Mutations in an antibody Fv designed against a TusA family sulfurtransferase

Target, sulfurtransferase TusA family protein: MIDDTLDCTGLMCPMPIVKLAKKMKEMESGKVLELVADDVGSKEDVPAWCNRTGNELVDQKEEGGKFIYYVKKK

Starting Fv, numbered sequentially along each chain: VH: QVQLQESGPGLVKPSETLSLTCAVSGHSISSRGDWGWIRQPPGRGLEWIGSIDDRGITNTNPSLKSRATISVDTSKNQFSLKLNSVTAADTAVYYCARMSPRGYGIPYWGQGTLVTVSS VL: DIQLTQSPSFLSASVGDRVTIICRASQGISVRLAWYQQKPGKAPKLLIYAAILEQSGVPSRFSGSGSGTEFTLTISSLQPEDFATYYCQQDYNGIWTFGQGTKVEIK

The two are predicted to dock like this:
């Protein structure tokens, strides 16, 4: 289940990660955020950020030139 | 946990080559990552020398590009700096580090080693 | 090269004070800026990355703000262990540069 969505299309690294971090501060533990980005750098940055912070990247996919990440708040 | 340790001669004569090695433990250098060198003259600020990524591609401070060579030895899990034609201005504490480009900073530093350039 | 200029270069403050350090970039660098603390005889320690994000294990009294050309590091209530020199750093164009440093002395 997806509890919220964050649209970062049009933003270059590291702005998607900045917005991800701010949004995660608002979210309750165990909730899942859908993050949508179109900067290819996000493919490296989102997993690295999750690993650094202990939040879980539960899935990712690519659709229509976009990169979609599902991040679970620890 | 990633640990970095500098090694090399602490004294180098003018006009010779400064040569340092950084041993990496807790992480494979052949894995994805950027590895670099930063120096600090005594009582002065920090200067980035350069970096090398897991593919062997280097990026070097333009002010040092003609003299600095950074290389990697994956079999020893080490990376190295050679700085040619040193002068007293190259006296500094030299740090090896794991770099995180695109604004993520430098999360892991070695303890630093002082290299003095003197006759 | 993108130059980073810190202000002030030196400051003296009491325990409990709010301390503010400014870093100005010679051109826009988005949020590609980091802050470090360095104590004498030690390697720098990363405090803030991406201008505003706190590195793991950094006390909550440290915060960063700014984008573009002006950035601020704030220590909300200065502690005795915060005596150190602070540096900003950018890598916007792949060339890494540091500010000249701000030395913070505790009265």
């Amino acid at each position: 289940m997806i509890d919220d969505t964050l649209d970062c299309t049009g933003l270059m690294c590291p702005m998607p990660i900045v917005k991800l971090a701010k949004k995660m501060k608002e979210m309750e533990s165990g909730k899942v955020l859908e993050l949508v980005a179109d900067d290819v750098g996000s493919k490296e940055d989102v997993p690295a950020w999750c690993n650094r912070t202990g939040n879980e990247l539960v899935d990712q996919k690519e659709e229509g030139g976009k990169f979609i990440y599902y991040v679970k708040k620890k | 946990q990633v640990q970095l340790q500098e090694s090399g001669p602490g004294l180098v004569k003018p006009s010779e080559t400064l040569s340092l090695t950084c041993a990496v433990s807790g992480h494979s250098i052949s894995s994805r990552g950027d590895w670099g060198w930063i120096r600090q003259p005594p009582g002065r600020g920090l200067e980035w020398i350069g970096s090398i990524d897991d593919r062997g591609i280097t990026n070097t401070n333009p002010s040092l590009k003609s003299r600095a060579t950074i290389s990697v030895d994956t079999s020893k899990n080490q990376f190295s700096l050679k700085l040619n034609s040193v002068t007293a201005a190259d006296t500094a504490v030299y740090y090896c580090a794991r770099m995180s480009p695109r604004g993520y900073g430098i999360p892991y530093w070695g303890q630093g080693t002082l290299v003095t350039v003197s006759s | 090269d993108i130059q980073l200029t810190q202000s002030p270069s030196f400051l003296s403050a009491s325990v409990g004070d709010r301390v503010t350090i400014i870093c100005r970039a010679s051109q826009g660098i988005s949020v590609r800026l980091a802050w470090y603390q360095q104590k004498p005889g030690k390697a720098p320690k990363l405090l803030i990355y991406a201008a505003i994000l706190e590195q793991s294990g950094v006390p909550s009294r440290f915060s960063g703000s700014g984008s573009g050309t002006e950035f601020t590091l704030t220590i909300s209530s200065l502690q005795p262990e915060d005596f150190a020199t602070y540096y900003c750093q950018q890598d916007y164009n792949g060339i890494w540069t540091f500010g000249q440093g701000t030395k913070v002395e505790i009265k």

All structures and outcomes described here were computed predictions, and none was tested by experiment.

Trial 1. VH Tyr104Ile was combined with VL Tyr49Gln. VH Tyr104, in CDR-H3, lay against target Pro14 and Asp45 and hydrogen-bonded to the latter, while the framework residue VL Tyr49 rested on target Arg52. The variant scored far below the starting design. It could not be placed reliably on the target, suggesting that one or both aromatic rings supported the interface.

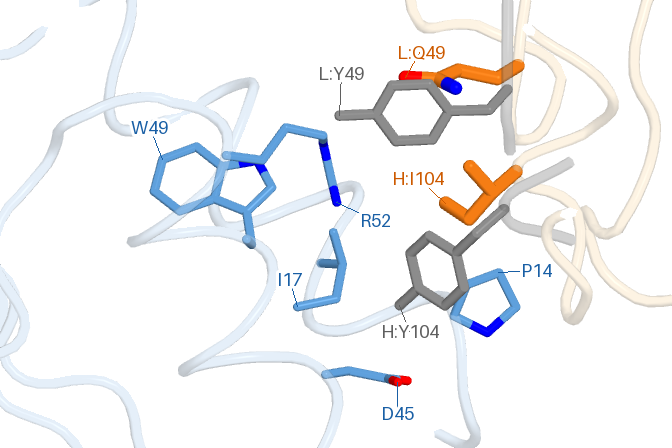
VH Tyr104Ile and VL Tyr49Gln (old side chains gray, new ones orange) with target Pro14, Ile17, Asp45, Trp49 and Arg52 (blue). In every panel, a dashed line is a polar contact in that particular model; the text goes by what most predictions agree on, which may be fewer bonds.

Trial 2. VL Tyr49Trp changed the ring beside target Arg52, and VL Leu53Asp replaced a CDR-L2 residue that grazed target Ile17 and Ala21. Predicted affinity fell far below that of the starting design. No dependable binding mode emerged; the bulkier ring, a charge beside nonpolar residues, or both may have been responsible.

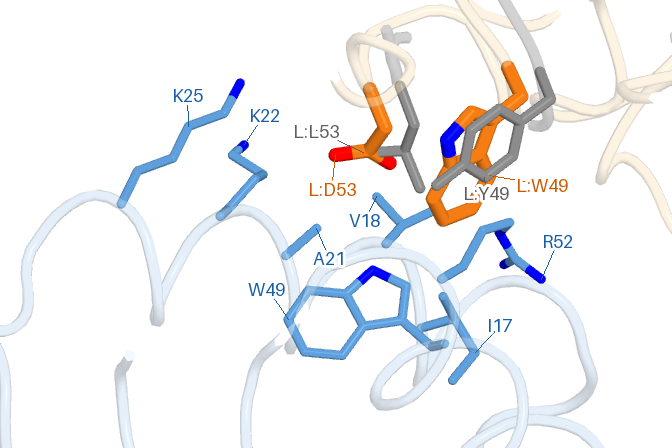
VL Tyr49Trp and VL Leu53Asp with target residues including Ile17, Ala21, Trp49 and Arg52.

Trial 3. VL Glu54Asp shortened a CDR-L2 side chain that just reached target Lys25. Predicted affinity was essentially unchanged, and the starting design was retained. The aspartate made no consistent contact, so the original marginal one had probably contributed little.

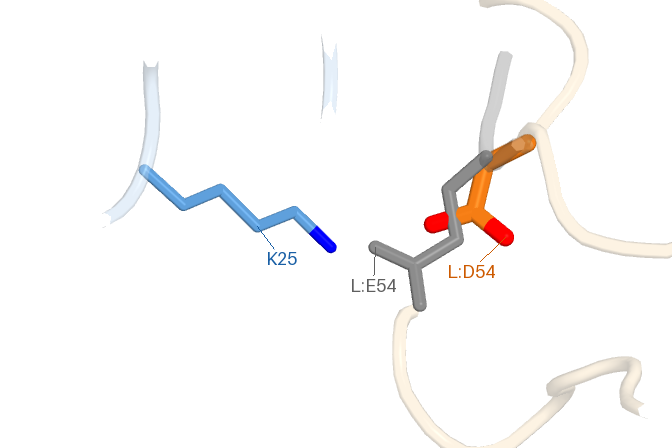
VL Glu54Asp with target Lys25.

Trial 4. VL Gln55Glu placed a negative charge in CDR-L2, where the glutamine had only brushed target Arg52. The mutation was predicted to boost binding and was carried forward. The glutamate formed a salt bridge with target Arg52, which also gained a backbone hydrogen bond from VH Tyr104. VL Tyr49 now packed against and hydrogen-bonded to target Trp49. Pairing the arginine with an acid may have settled this whole patch.

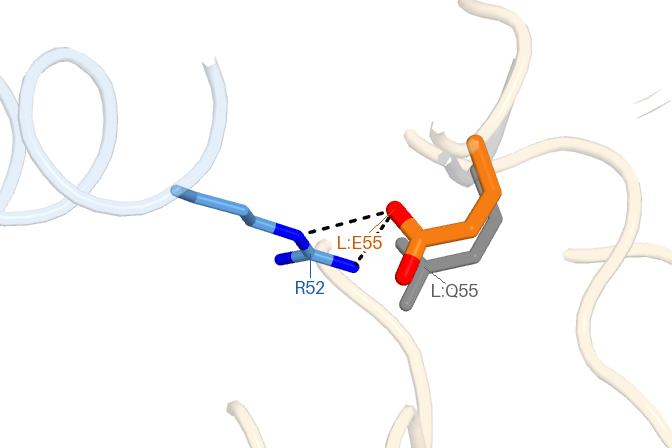
VL Gln55Glu with target Arg52.

Trial 5. VH Ser100Gly was paired with VL Arg32Lys. The CDR-H3 serine lightly touched target Arg52, and the CDR-L1 arginine lay against target Pro14 and hydrogen-bonded to the backbone of target Cys13. This pair scored far below the best design so far. The complex could not be modelled with confidence. Glycine may have loosened CDR-H3, or lysine may have lost the hydrogen bond.

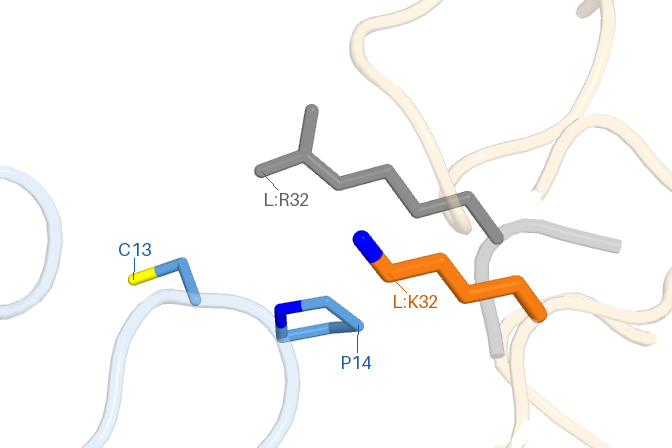
VL Arg32Lys with target Cys13 and Pro14.

Trial 6. VH Tyr104Glu was made together with VL Glu54Gly. The tyrosine contacted target Pro14, Ile17, Asp45 and Arg52, and VL Glu54 by now formed a salt bridge with target Lys25. The combination was expected to reduce affinity. VH Glu104 kept the contact with target Ile17 and gained a salt bridge with Arg52, but it left Pro14 and sat close to the like charge of Asp45. The salt bridges to target Lys25 and from VH Arg32 to target Glu44 disappeared. Repulsion and lost contacts probably outweighed the gain, although neither mutation was isolated.

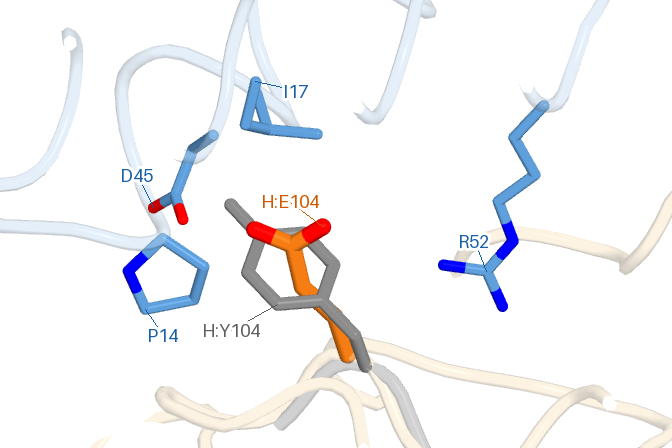
VH Tyr104Glu with target Pro14, Ile17, Asp45 and Arg52.

Trial 7. VH Pro101Asn altered a CDR-H3 residue with no persistent target contact. The variant scored about level with the best design so far and was not kept. The asparagine did not engage the target either, which probably explained the tolerance.

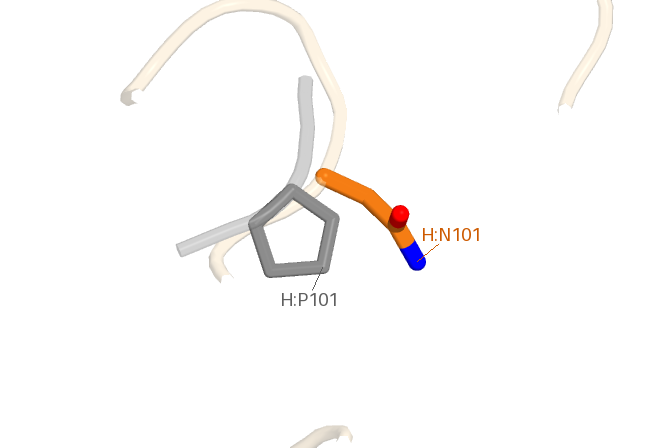
Close-up of VH Pro101Asn.

Trial 8. VL Ala50Asn introduced a larger, polar side chain where a CDR-L2 methyl group met target Pro14. Predicted affinity fell sharply. No reliable bound arrangement was found, possibly because an amide fitted poorly into a tight, nonpolar space.

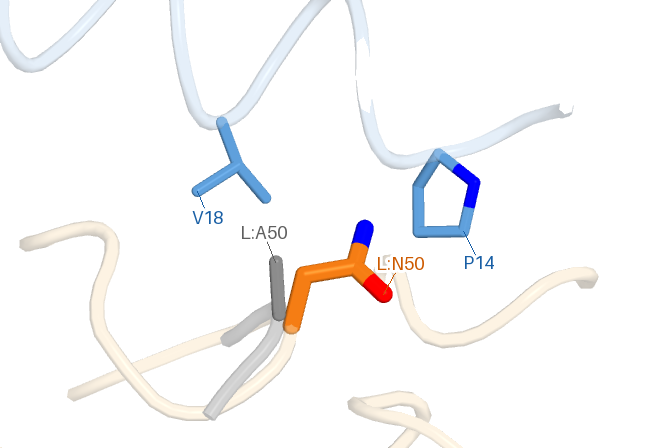
VL Ala50Asn with target Pro14 and Val18.

Trial 9. VL Ala50Gly removed the same methyl group from beside target Pro14. The change was predicted to diminish binding greatly. Glycine lost that contact and only skimmed target Val18. With the asparagine result, this suggested a site closely matched to alanine, although added backbone flexibility could also have mattered.

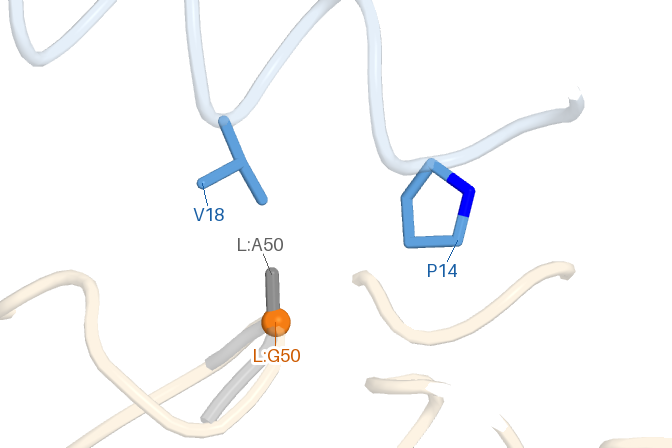
VL Ala50Gly with target Pro14 and Val18.

Trial 10. VL Glu55Asp shortened the acid paired with target Arg52. It was expected neither to help nor to hurt appreciably, and glutamate was retained. Aspartate preserved the salt bridge, implying that charge mattered more here than length.

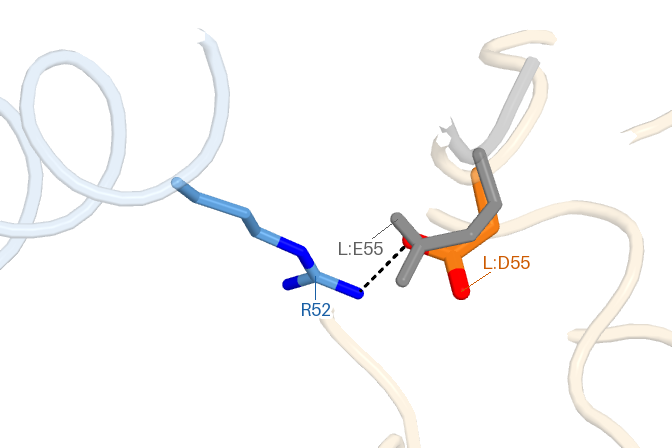
VL Glu55Asp with target Arg52.

Trial 11. VL Ile52Glu replaced a nonpolar CDR-L2 side chain lying against target Val18 and Lys22. Predicted affinity rose, and the variant became the best design so far. The glutamate still packed against target Val18 and formed a salt bridge with Lys22, while VL Leu53 gained packing against target Ile17. Glutamate probably suited this mixed surface because its methylene groups could cover the valine while its carboxylate met the lysine.

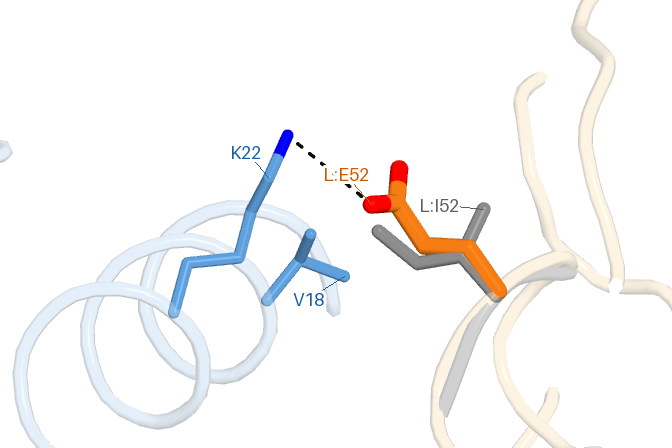
VL Ile52Glu with target Val18 and Lys22.

Trial 12. VH Tyr104Phe removed the hydroxyl from the residue that hydrogen-bonded to target Asp45, and VL Arg32Lys replaced the arginine that contacted target Cys13 and Pro14. Together they were expected to enhance affinity, and both were carried forward. The phenylalanine kept the packing against target Pro14, Ile17 and Asp45 and the backbone hydrogen bond to Arg52, and the lysine stayed against target Pro14. VH Arg102 gained packing against target Cys13. However, the hydrogen bonds to target Asp45 and Cys13 were lost, as was the packing of VL Leu53 against target Ile17. These contacts did not clearly explain the gain, and neither mutation could be credited alone.

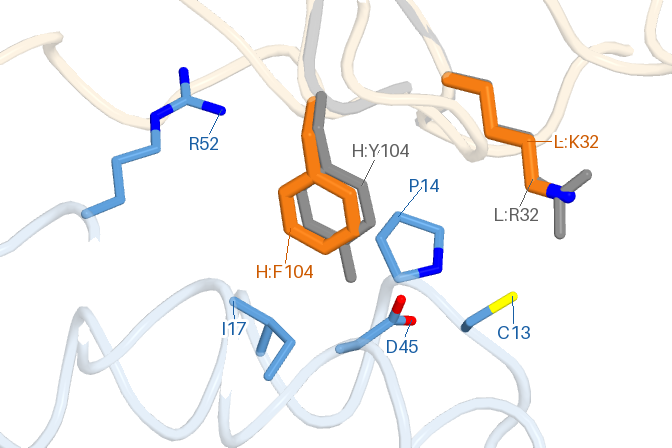
VH Tyr104Phe and VL Arg32Lys with target Cys13, Pro14, Ile17, Asp45 and Arg52.

Trial 13. VH Phe104Asp substituted a short acid for the ring covering target Pro14, Ile17 and Asp45. The variant scored far below the best design so far. Its position on the target was uncertain, plausibly because aspartate gave up the ring's packing and brought a negative charge near target Asp45.

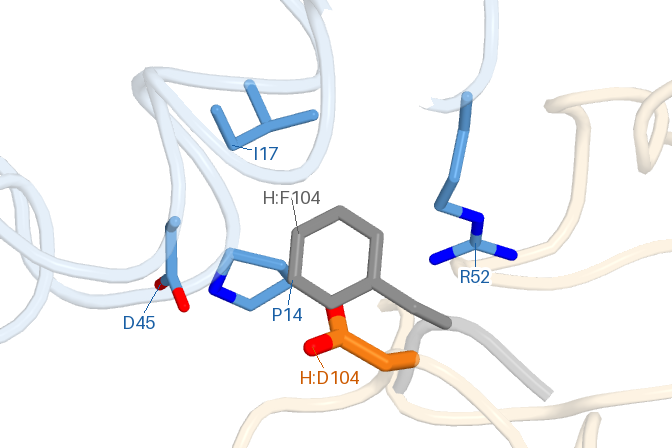
VH Phe104Asp with target Pro14, Ile17, Asp45 and Arg52.

Trial 14. VH Phe104Arg exchanged the same ring for a long, positive side chain. A large fall in predicted affinity followed, with no convincing model of the complex. Although arginine could in principle pair with target Asp45, the site appeared to favor an aromatic ring over either charge.

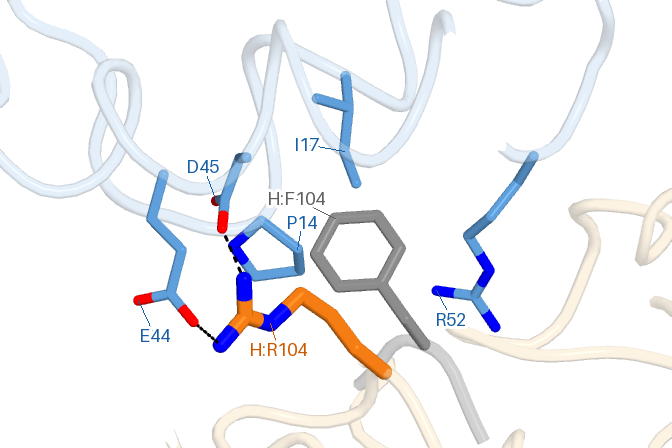
VH Phe104Arg with target Pro14, Ile17, Glu44, Asp45 and Arg52.

Trial 15. VH Phe104Tyr and VL Glu52Ile restored two starting residues. The phenylalanine lay on target Pro14, Ile17 and Asp45, and the glutamate contacted target Val18 and Lys22. The double reversion was predicted to diminish binding greatly. Tyrosine regained its hydrogen bond to target Asp45, but the salt bridge to target Lys22 was lost, as was the packing of VH Arg102 against target Cys13 and of VL Tyr49 against target Trp49. One hydrogen bond apparently did not offset these losses. This variant differed from that of trial 5 only in having VH Ser100, yet it kept a defined binding mode, which implicated the glycine in that earlier result.

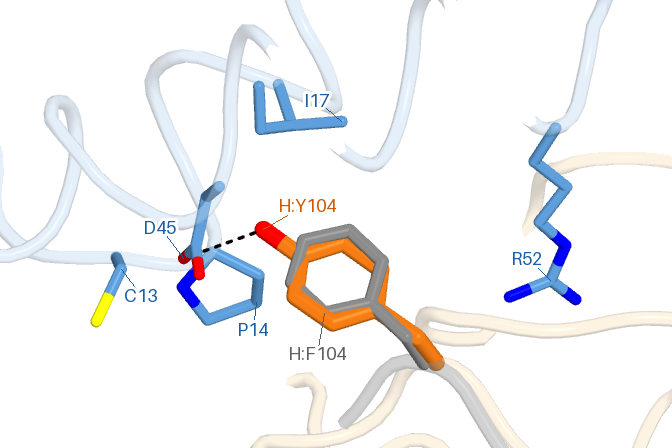
VH Phe104Tyr with target Cys13, Pro14, Ile17, Asp45 and Arg52.

Trial 16. VH Arg32Asn changed a CDR-H1 residue that had initially formed a salt bridge with target Glu44 but no longer made a stable contact. Predicted affinity barely moved, and the arginine was kept. The asparagine also stayed clear of the target. Because VH Arg102 paired with target Glu44 in the best design so far, the CDR-H1 charge was probably dispensable.

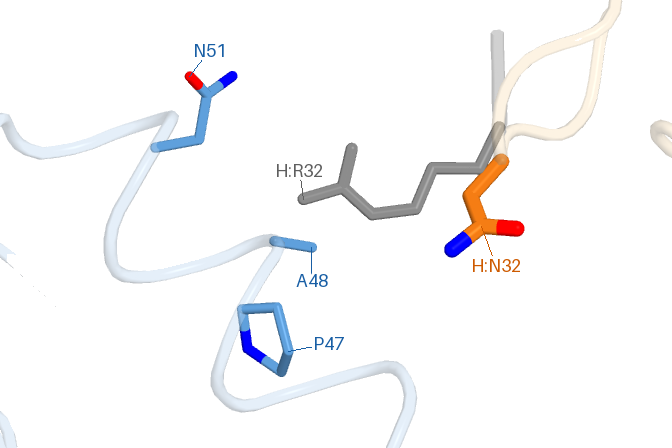
VH Arg32Asn with target Pro47, Ala48 and Asn51.

Trial 17. VL Tyr49Thr replaced the framework tyrosine that hydrogen-bonded to target Trp49 and lay against both Trp49 and Arg52. The mutation was expected to hurt binding severely. Threonine made no lasting contact, and target Arg52 also lost its backbone hydrogen bond with VH Phe104 and its packing with VH Pro107. The tyrosine thus seemed to help hold this arginine against CDR-H3.

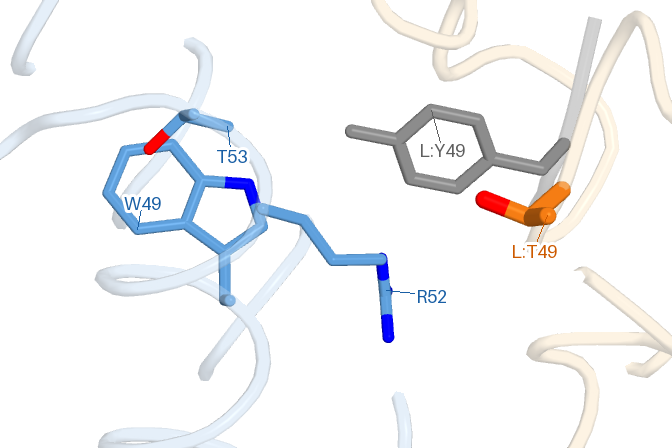
VL Tyr49Thr with target Trp49, Arg52 and Thr53.

The best design overall came from trial 12 and carried VH Tyr104Phe, VL Arg32Lys, VL Ile52Glu and VL Gln55Glu. It scored far above the starting design, and its interface was predicted with moderate confidence.

Final Fv: VH: QVQLQESGPGLVKPSETLSLTCAVSGHSISSRGDWGWIRQPPGRGLEWIGSIDDRGITNTNPSLKSRATISVDTSKNQFSLKLNSVTAADTAVYYCARMSPRGFGIPYWGQGTLVTVSS VL: DIQLTQSPSFLSASVGDRVTIICRASQGISVKLAWYQQKPGKAPKLLIYAAELEESGVPSRFSGSGSGTEFTLTISSLQPEDFATYYCQQDYNGIWTFGQGTKVEIK

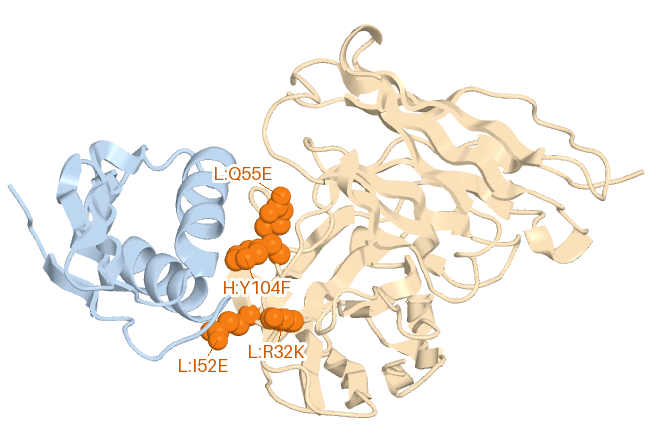
The final complex, with the target in pale blue, the binder in pale orange and side chains that differ from the start as orange spheres.

Overall, the predictions favored close nonpolar packing flanked by complementary charges. The packing called for an aromatic ring at VH 104 over target Pro14 and Ile17, alanine at VL 50 against target Pro14, and tyrosine at VL 49 against target Trp49 and Arg52. Acids were favored at VL 52, facing target Lys22, and at VL 55, where either glutamate or aspartate paired with target Arg52. VL Glu54 paired with target Lys25, and VH Arg102, which was never mutated, with target Glu44 and Asp45. VH 32 and VH 101 each tolerated asparagine. The predictions argued against a charge at VH 104, against enlarging or removing the methyl group at VL 50, against a small residue at VL 49, and probably against glycine at VH 100.